# Fitting a Minibinder to a Helical Peptidase Surface

This site on a peptidase M15C domain-containing protein poses a mixed chemical problem. Its helices present aliphatic and aromatic side chains alongside glutamate, asparagine and serine. A binder must cover the nonpolar surface while offering new partners to the polar groups it separates from water.

Target sequence: MTLSEKQQLFTVMVANLIHWAEEHGYRLTFGEAYRTPEQAALNAKKGSGITNSLHTQRLAVDFNLFVNGQYKTNTADYLPLGEYWESLGGTWGGRFKSRPDGNHFSLEHNGVR

Starting binder, 63 residues: MTKSEEAYRKVEKFAKAAGFDPDSERSYRHFRNFLEIMKLQEGEDELPYFEKAFEEYVRKARQ

Modelled complex:
Amino acid sequence: MTLSEKQQLFTVMVANLIHWAEEHGYRLTFGEAYRTPEQAALNAKKGSGITNSLHTQRLAVDFNLFVNGQYKTNTADYLPLGEYWESLGGTWGGRFKSRPDGNHFSLEHNGVR
Amino acid sequence: MTKSEEAYRKVEKFAKAAGFDPDSERSYRHFRNFLEIMKLQEGEDELPYFEKAFEEYVRKARQ
Repeated sequence: MTLSEKQQLFTVMVANLIHWAEEHGYRLTFGEAYRTPEQAALNAKKGSGITNSLHTQRLAVDFNLFVNGQYKTNTADYLPLGEYWESLGGTWGGRFKSRPDGNHFSLEHNGVR
Repeated sequence: MTKSEEAYRKVEKFAKAAGFDPDSERSYRHFRNFLEIMKLQEGEDELPYFEKAFEEYVRKARQ
């Protein structure tokens, strides 16, 4: 699968997640989607990211979850979205061992999550 | 594991995660969306395995 085919697949997966979530009472806003290489390098210097982040390749997106009007801040709150995303073949950041990130949804590419 | 067994495991994982209800038209729309994703990921030639696995899943769910 070419990089562009992966990016198109990722876009379809995101659309499916959003639609499913809305029908189940999970309200979403976008966090970061595309990250420029310059921003990724800056984040890496600050210790808040990696230079080859999947956000730079249009293969990751962050979401903010609201349930009954309440913004959800704990990784565990995102588990239903995480499991749905994994069932489509995606990688959910809530599984990351050293720095769980429940807001992070991606499609693994060349070993990067 | 056979292709049929692998497809069934993926369908089962999806149906559980999606909250599939065999009496809900909405659930069948979610499965059609899942099939489109499987087509993109695995190829159109693999779709019959997923379709057959889904028929079996629904049949078992109604027993």

All structures and binding effects here are computed rather than measured, and they may be mistaken.

Initially, binder helix 1 lies against target Trp20, Glu83, Tyr84, Ser87 and Leu88, while helix 2 reaches from target Glu23 to Leu9. Each variant is built on and compared with the reference, the best design so far. Residues belong to the binder unless assigned to the target.

## 1. Arg26His and Met38Asp

Under these mutations, predicted binding is far worse. In the reference, Arg26 rests against target Glu23 and Met38 grazes target Leu88; the variant cannot be placed reliably. Both changes make the binder more negative, which may suit a glutamate-bearing site poorly.

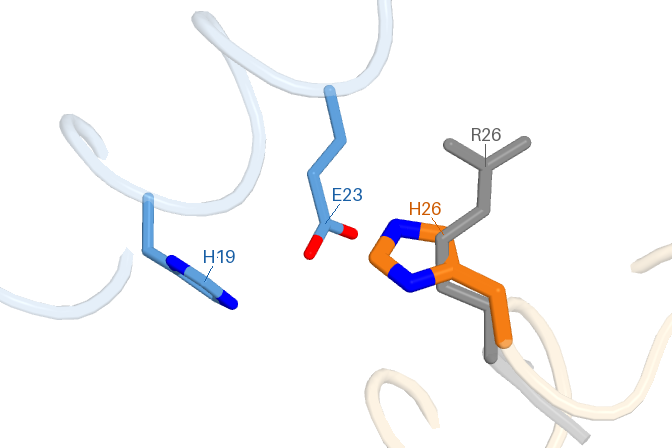
Arg26His is overlaid on the reference pose, with the old side chain gray, the new one orange, and target His19 and Glu23 blue. Each close-up shows one of several predicted models, with close polar atoms joined by dashes; the description keeps to bonds found in a majority of the models.

## 2. Lys13Gln, Phe14His, Ala17Gln and Arg29Glu

The prediction for this set is that binding is sharply down. No dependable complex emerges. Three mutations alter the face meeting target Glu83, Tyr84, Ser87 and Leu88, and the fourth reverses the charge of Arg29, the salt-bridge partner of target Glu23. Repulsion is plausible, but no cause is isolated.

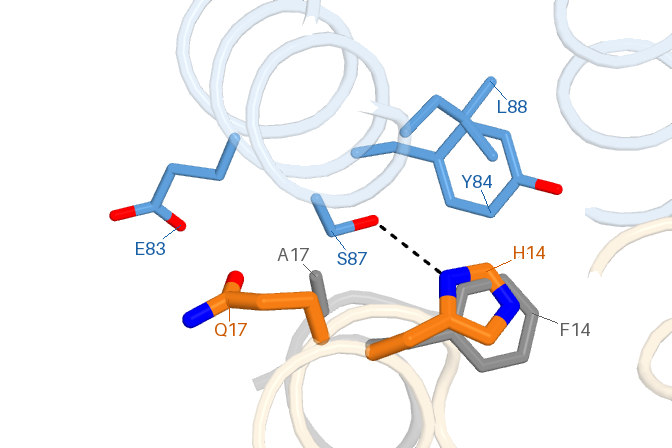
Phe14His and Ala17Gln appear with target Glu83, Tyr84, Ser87 and Leu88.

## 3. Lys13Asn, Arg26His, His30Trp and Asn33Thr

If tested, this variant is expected to finish far behind the reference. His30 lies against target Trp20 and hydrogen-bonds to target Glu23, while Asn33 bonds to target Asn16. Tryptophan may be too bulky and threonine too short for these roles, though the variant's placement is uncertain.

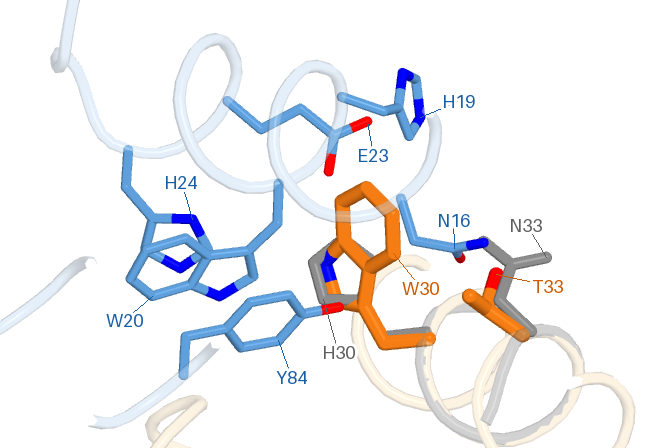
His30Trp and Asn33Thr are overlaid on the reference pose near target Asn16, Trp20 and Glu23.

## 4. Arg26Thr and Met38Lys

With this pair, modelled binding is better. Thr26 only brushes target Glu23, against which arginine packed, and Lys38 grazes target Leu88 as methionine did. These contacts do not explain the gain. Both mutations are carried into the new reference.

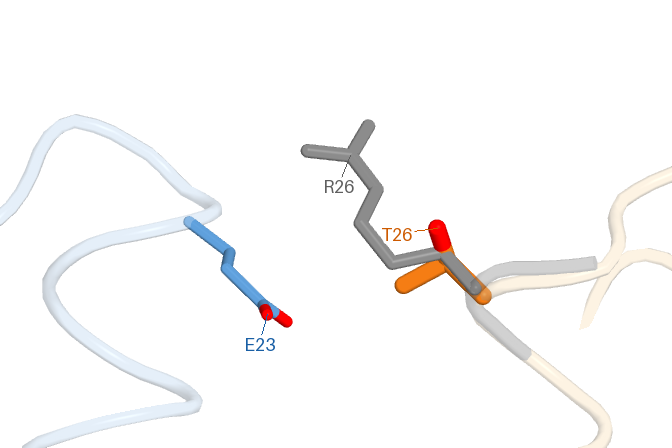
Arg26Thr is shown beside target Glu23.

## 5. Phe14Ser and Phe34Leu

Here the computed call is that binding drops steeply. Phe14 covers target Tyr84, Ser87 and Leu88, and Phe34 skims the last two. Removing both rings may leave gaps at the interface or within the binder, and no clear binding mode remains.

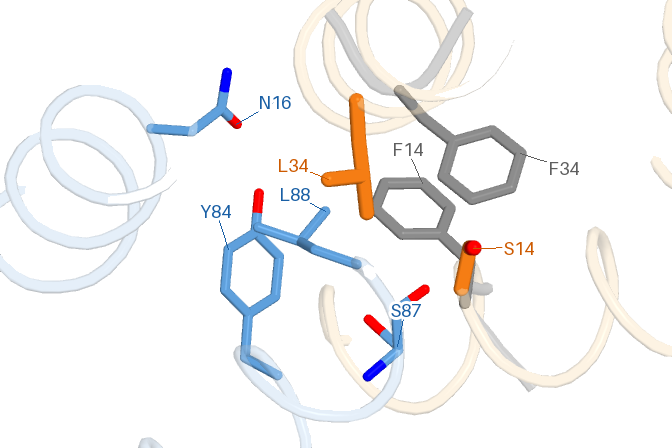
Phe14Ser and Phe34Leu are overlaid on the reference pose near target Tyr84, Ser87 and Leu88.

## 6. Ala17Arg and Ala18Ile

In a test, this pair is predicted to trail the reference badly. Ala17 meets target Glu83, while Ala18 touches target Tyr84 and makes a backbone hydrogen bond to target Trp20. The variant finds no convincing fit, perhaps because larger side chains prevent this close approach.

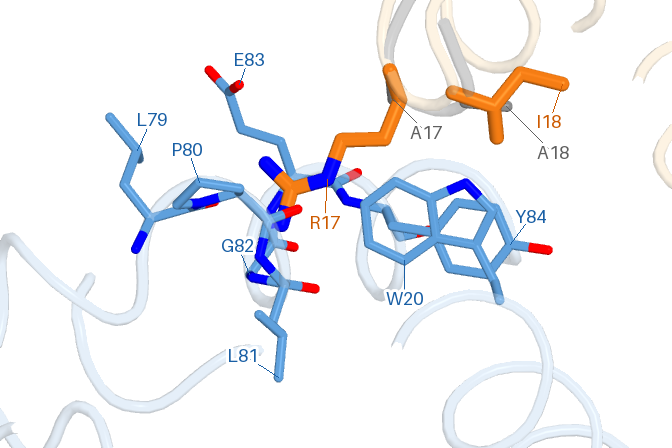
Ala17Arg and Ala18Ile are overlaid on the reference pose near target Trp20, Glu83 and Tyr84.

## 7. Phe14Asn, Ala18Gly, Ser24Asp and Glu42His

Under these mutations, predicted binding improves. Asn14 trades aromatic packing for a hydrogen bond to target Ser87. Gly18 gives up contact with target Tyr84, but its backbone now bonds to target His24 as well as Trp20. Elsewhere, Lys38 gains a hydrogen bond to the backbone of target Leu88.

Positions 24, in a loop, and 42, in helix 2, make no steady target contact before or after. Smaller residues on helix 1 may let polar groups align better, although no single mutation can be credited. All four pass into the new reference.

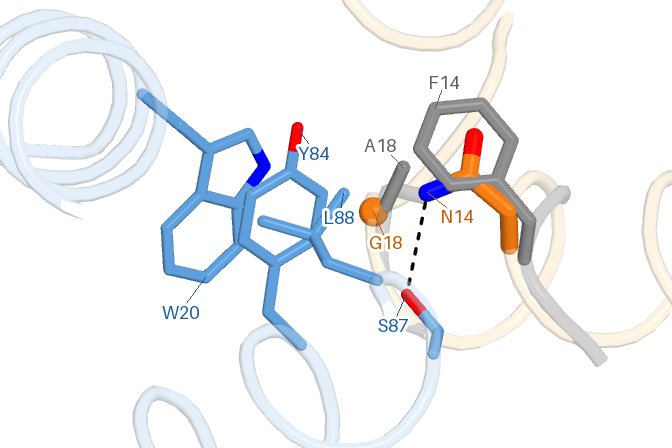
Phe14Asn and Ala18Gly appear with target Trp20, Tyr84, Ser87 and Leu88.

## 8. Asn14Phe and His30Val

The forecast for this pair is that binding is far down. Neither new side chain can maintain the hydrogen bonds to target Ser87 and Glu23, and the complex is poorly defined. Earlier references tolerate Phe14, so suspicion falls more on Val30.

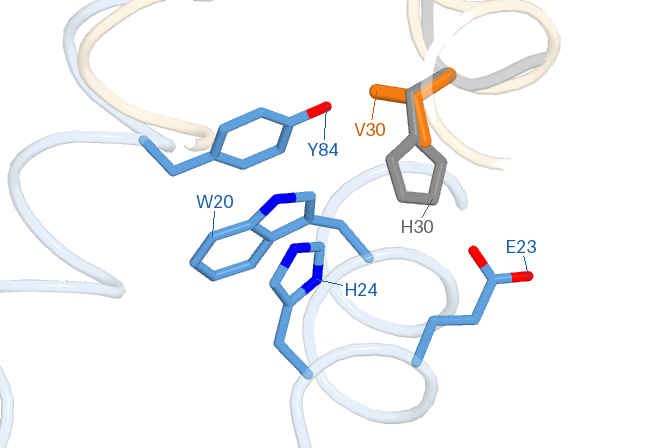
His30Val is overlaid on the reference pose near target Trp20 and Glu23.

## 9. Glu46Ala and Phe54Ala

If tested, this variant is expected to fall far short of the reference. Neither helix 3 position steadily touches the target, so contacts do not explain why a reliable fit disappears. Losing phenylalanine may weaken the binder's own fold.

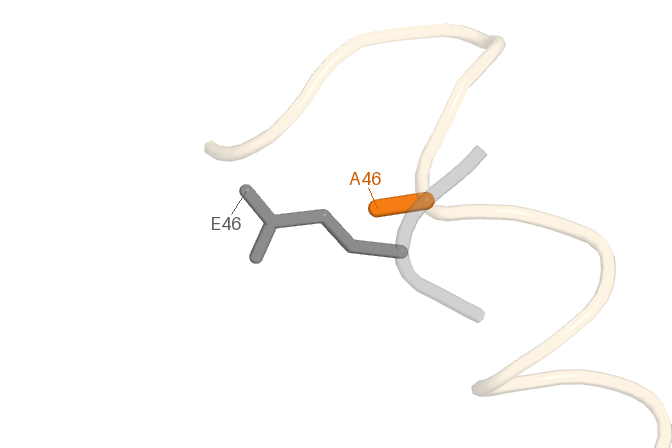
Glu46Ala is shown with no target residue close enough to draw.

## 10. His30Thr and Leu35Ile

With these mutations, computed binding is much worse. Leu35 has no lasting target contact, whereas His30 engages target Trp20 and Glu23. The new geometry is uncertain, but threonine probably cannot span both partners, and two β-branched residues may destabilize helix 2.

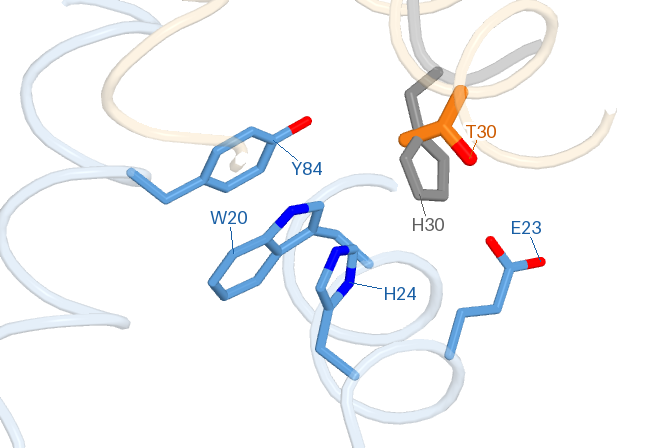
His30Thr is overlaid on the reference pose beside target Trp20 and Glu23.

## 11. Ala15Gly and Leu35Ile

The prediction here is that binding falls sharply. Neither position holds a target contact in either design, yet Gln41 loses its hydrogen bond to the backbone of target Leu88. The effect appears indirect, perhaps through a more flexible helix 1 or altered internal packing.

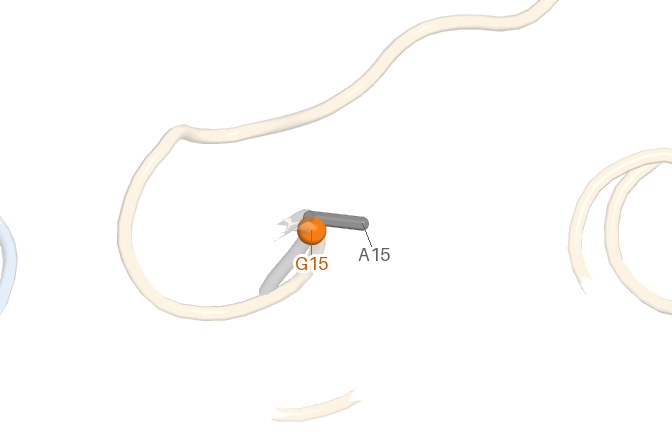
Ala15Gly appears with no target residue within drawing range.

## 12. Gly18Tyr and His30Asn

On testing, this pair is expected to lag far behind the reference. Tyrosine adds bulk where the Gly18 backbone approaches target Trp20 and His24, and asparagine removes the ring lying on target Trp20 and Glu23. Either could explain the lack of a credible complex.

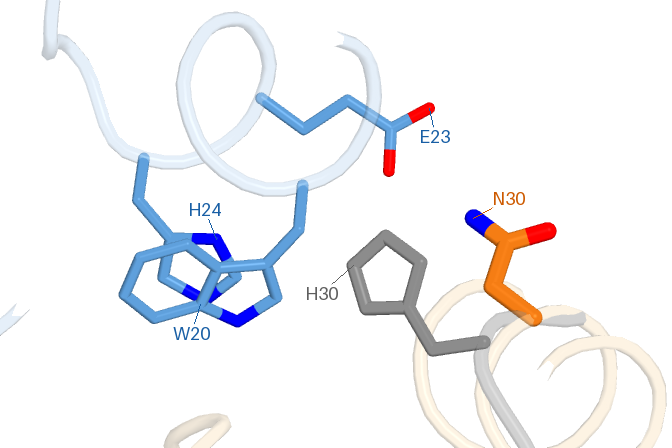
His30Asn is overlaid on the reference pose near target Trp20, Glu23 and His24.

## 13. Ala17Tyr and Ile37Trp

Under this pair, modelled binding is far poorer. Ala17 sits against target Glu83, and Ile37 nestles among target Met13, Asn16 and Leu88. Large rings may overfill these spaces, although no trustworthy structure shows how.

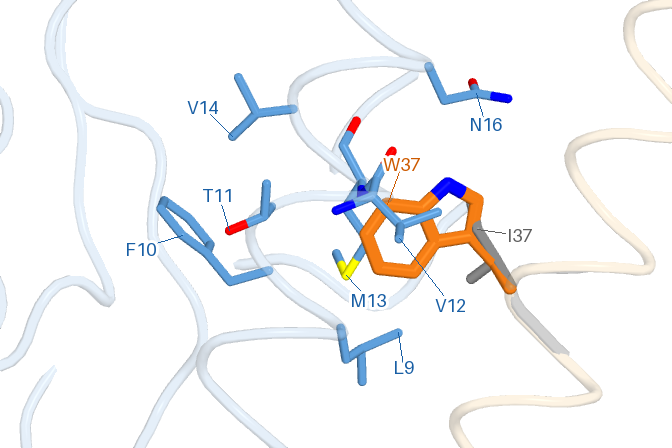
Ile37Trp is overlaid on the reference pose near target Val12, Met13 and Asn16.

## 14. Lys13Asn and Lys38Ser

The computed call for these mutations is that binding is heavily down. Lys13 leans on target Ser87, and Lys38 bonds to the backbone of target Leu88. Shorter, neutral residues may sacrifice both reach and favorable charge; the variant's position is unresolved.

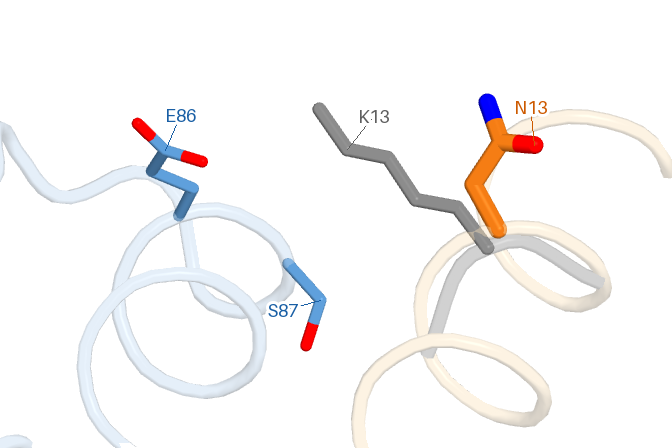
Lys13Asn is overlaid on the reference pose beside target Glu86 and Ser87.

## 15. Asn14Phe, Arg29Lys, Lys38Met and Asp45Glu

If tested, this set is predicted to land far behind the reference. It removes the side chains that hydrogen-bond to target Ser87 and Leu88 and shortens the salt-bridge partner of target Glu23, while Asp45 has no steady contact to lose. The combined polar changes may explain why no definite fit emerges.

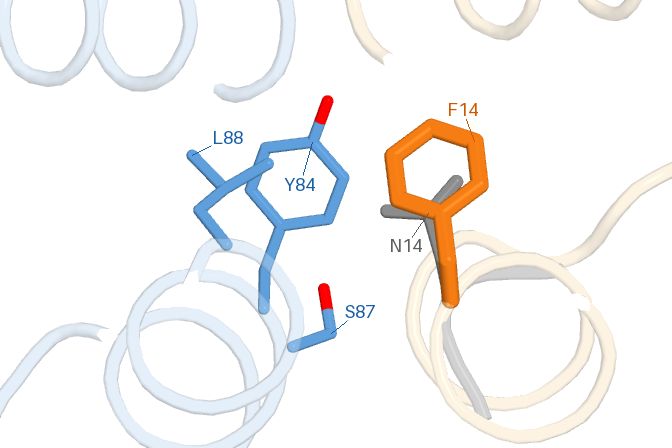
Asn14Phe appears with target Tyr84, Ser87 and Leu88.

## 16. Ile37Leu and Lys38Arg

With these mutations, predicted binding is worse. Leu37 keeps target Met13 and Leu88 but exchanges target Asn16 for Val12. Arg38 and Gln41 no longer bond to the backbone of target Leu88, and Leu40 leaves target Val12. Even conservative changes seem to disturb this stretch of helix 2.

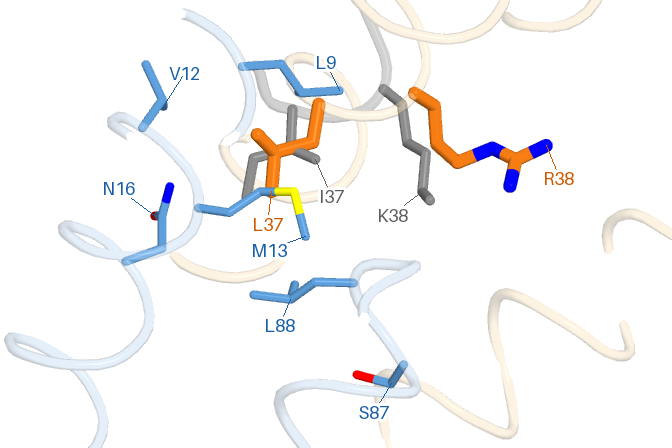
Ile37Leu and Lys38Arg appear with target Val12, Met13, Asn16 and Leu88.

## 17. Asn14Tyr and Leu40Trp

The forecast here is a large fall in binding. Asn14 bonds to target Ser87, and Leu40 fits against target Leu9 and Val12. The variant cannot be positioned with confidence, possibly because the larger rings disrupt these pairings.

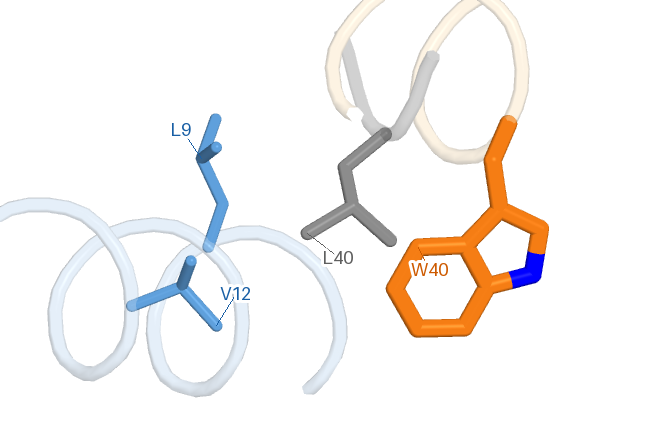
Leu40Trp is overlaid on the reference pose beside target Leu9 and Val12.

## 18. Lys13Leu and Asn14Gln

In a test, this variant is expected to come out far below the reference. Both new residues touch target Ser87, but the hydrogen bond from position 14 is gone. So are those from Gly18 to target His24 and from Lys38 and Gln41 to target Leu88. Glutamine's extra methylene or the lost lysine may shift the whole binder.

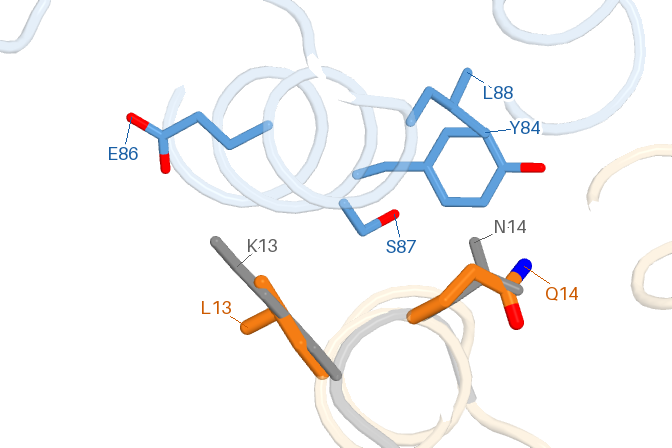
Asn14Gln and Lys13Leu appear with target Tyr84, Glu86, Ser87 and Leu88.

## 19. His30Arg and Ile37Tyr

Under this pair, computed binding is far worse. Arg30 keeps target Trp20, reaches target Asn16 and forms a salt bridge with target Glu23. Tyr37 adds packing against target Leu9 and Val12 and a hydrogen bond to target Asn16, while Thr26 settles against target Glu23.

However, Arg29 loses its salt bridge, Ala17 leaves target Glu83, and Lys38 loses its bond to target Leu88. Asp24 also approaches the like charge of target Glu23. These costs apparently outweigh the local gains.

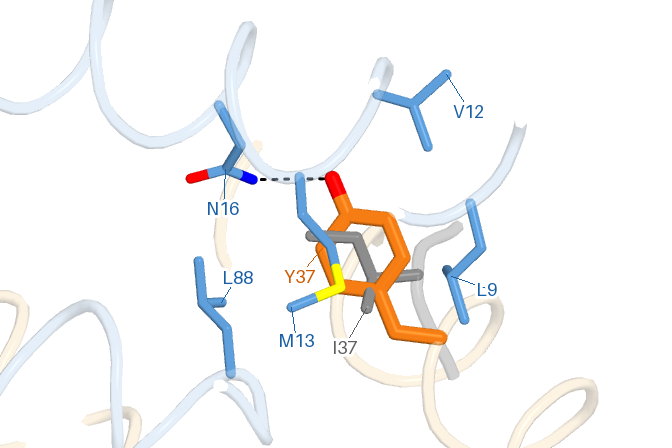
Ile37Tyr appears with target Leu9, Val12, Met13, Asn16 and Leu88.

## What the target asks of a binder

The best design is variant 7, predicted to bind far better than the start. It carries Phe14Asn, Ala18Gly, Ser24Asp, Arg26Thr, Met38Lys and Glu42His.

Final sequence: MTKSEEAYRKVEKNAKAGGFDPDDETSYRHFRNFLEIKKLQHGEDELPYFEKAFEEYVRKARQ

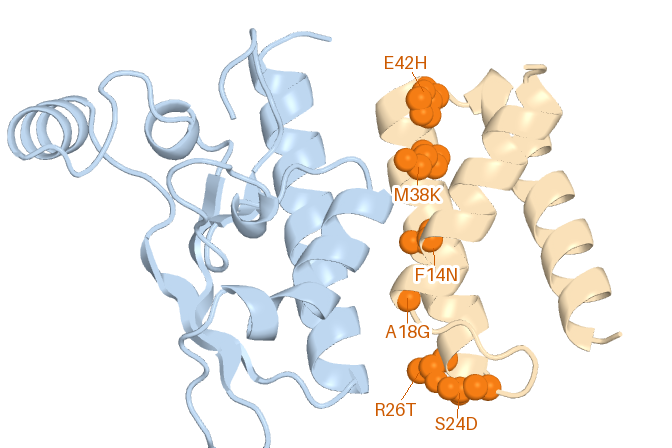
The final complex shows the target in pale blue, the binder in pale orange, and side chains differing from the start as orange spheres.

On helix 1, the predictions favor Lys13 and a compact hydrogen-bonding Asn14 at target Ser87, followed by small residues: Ala17 against target Glu83, and Gly18 with its backbone toward target Trp20 and His24. On helix 2, they favor positive Arg29 at target Glu23 and the polar ring of His30 at target Trp20 and Glu23. Aliphatic Ile37 and Leu40 cover the patch formed by target Leu9, Val12, Met13 and Leu88, while the long donors Lys38 and Gln41 reach the backbone of target Leu88.

Because the mutations come in groups, these preferences remain inferences. The predictions argue against bulk at positions 17 and 18, large aromatics at 37 and 40, replacement of His30, and changes that may loosen the supporting fold. Above all, they disfavor new contacts gained at the expense of the hydrogen bonds and salt bridge already in place.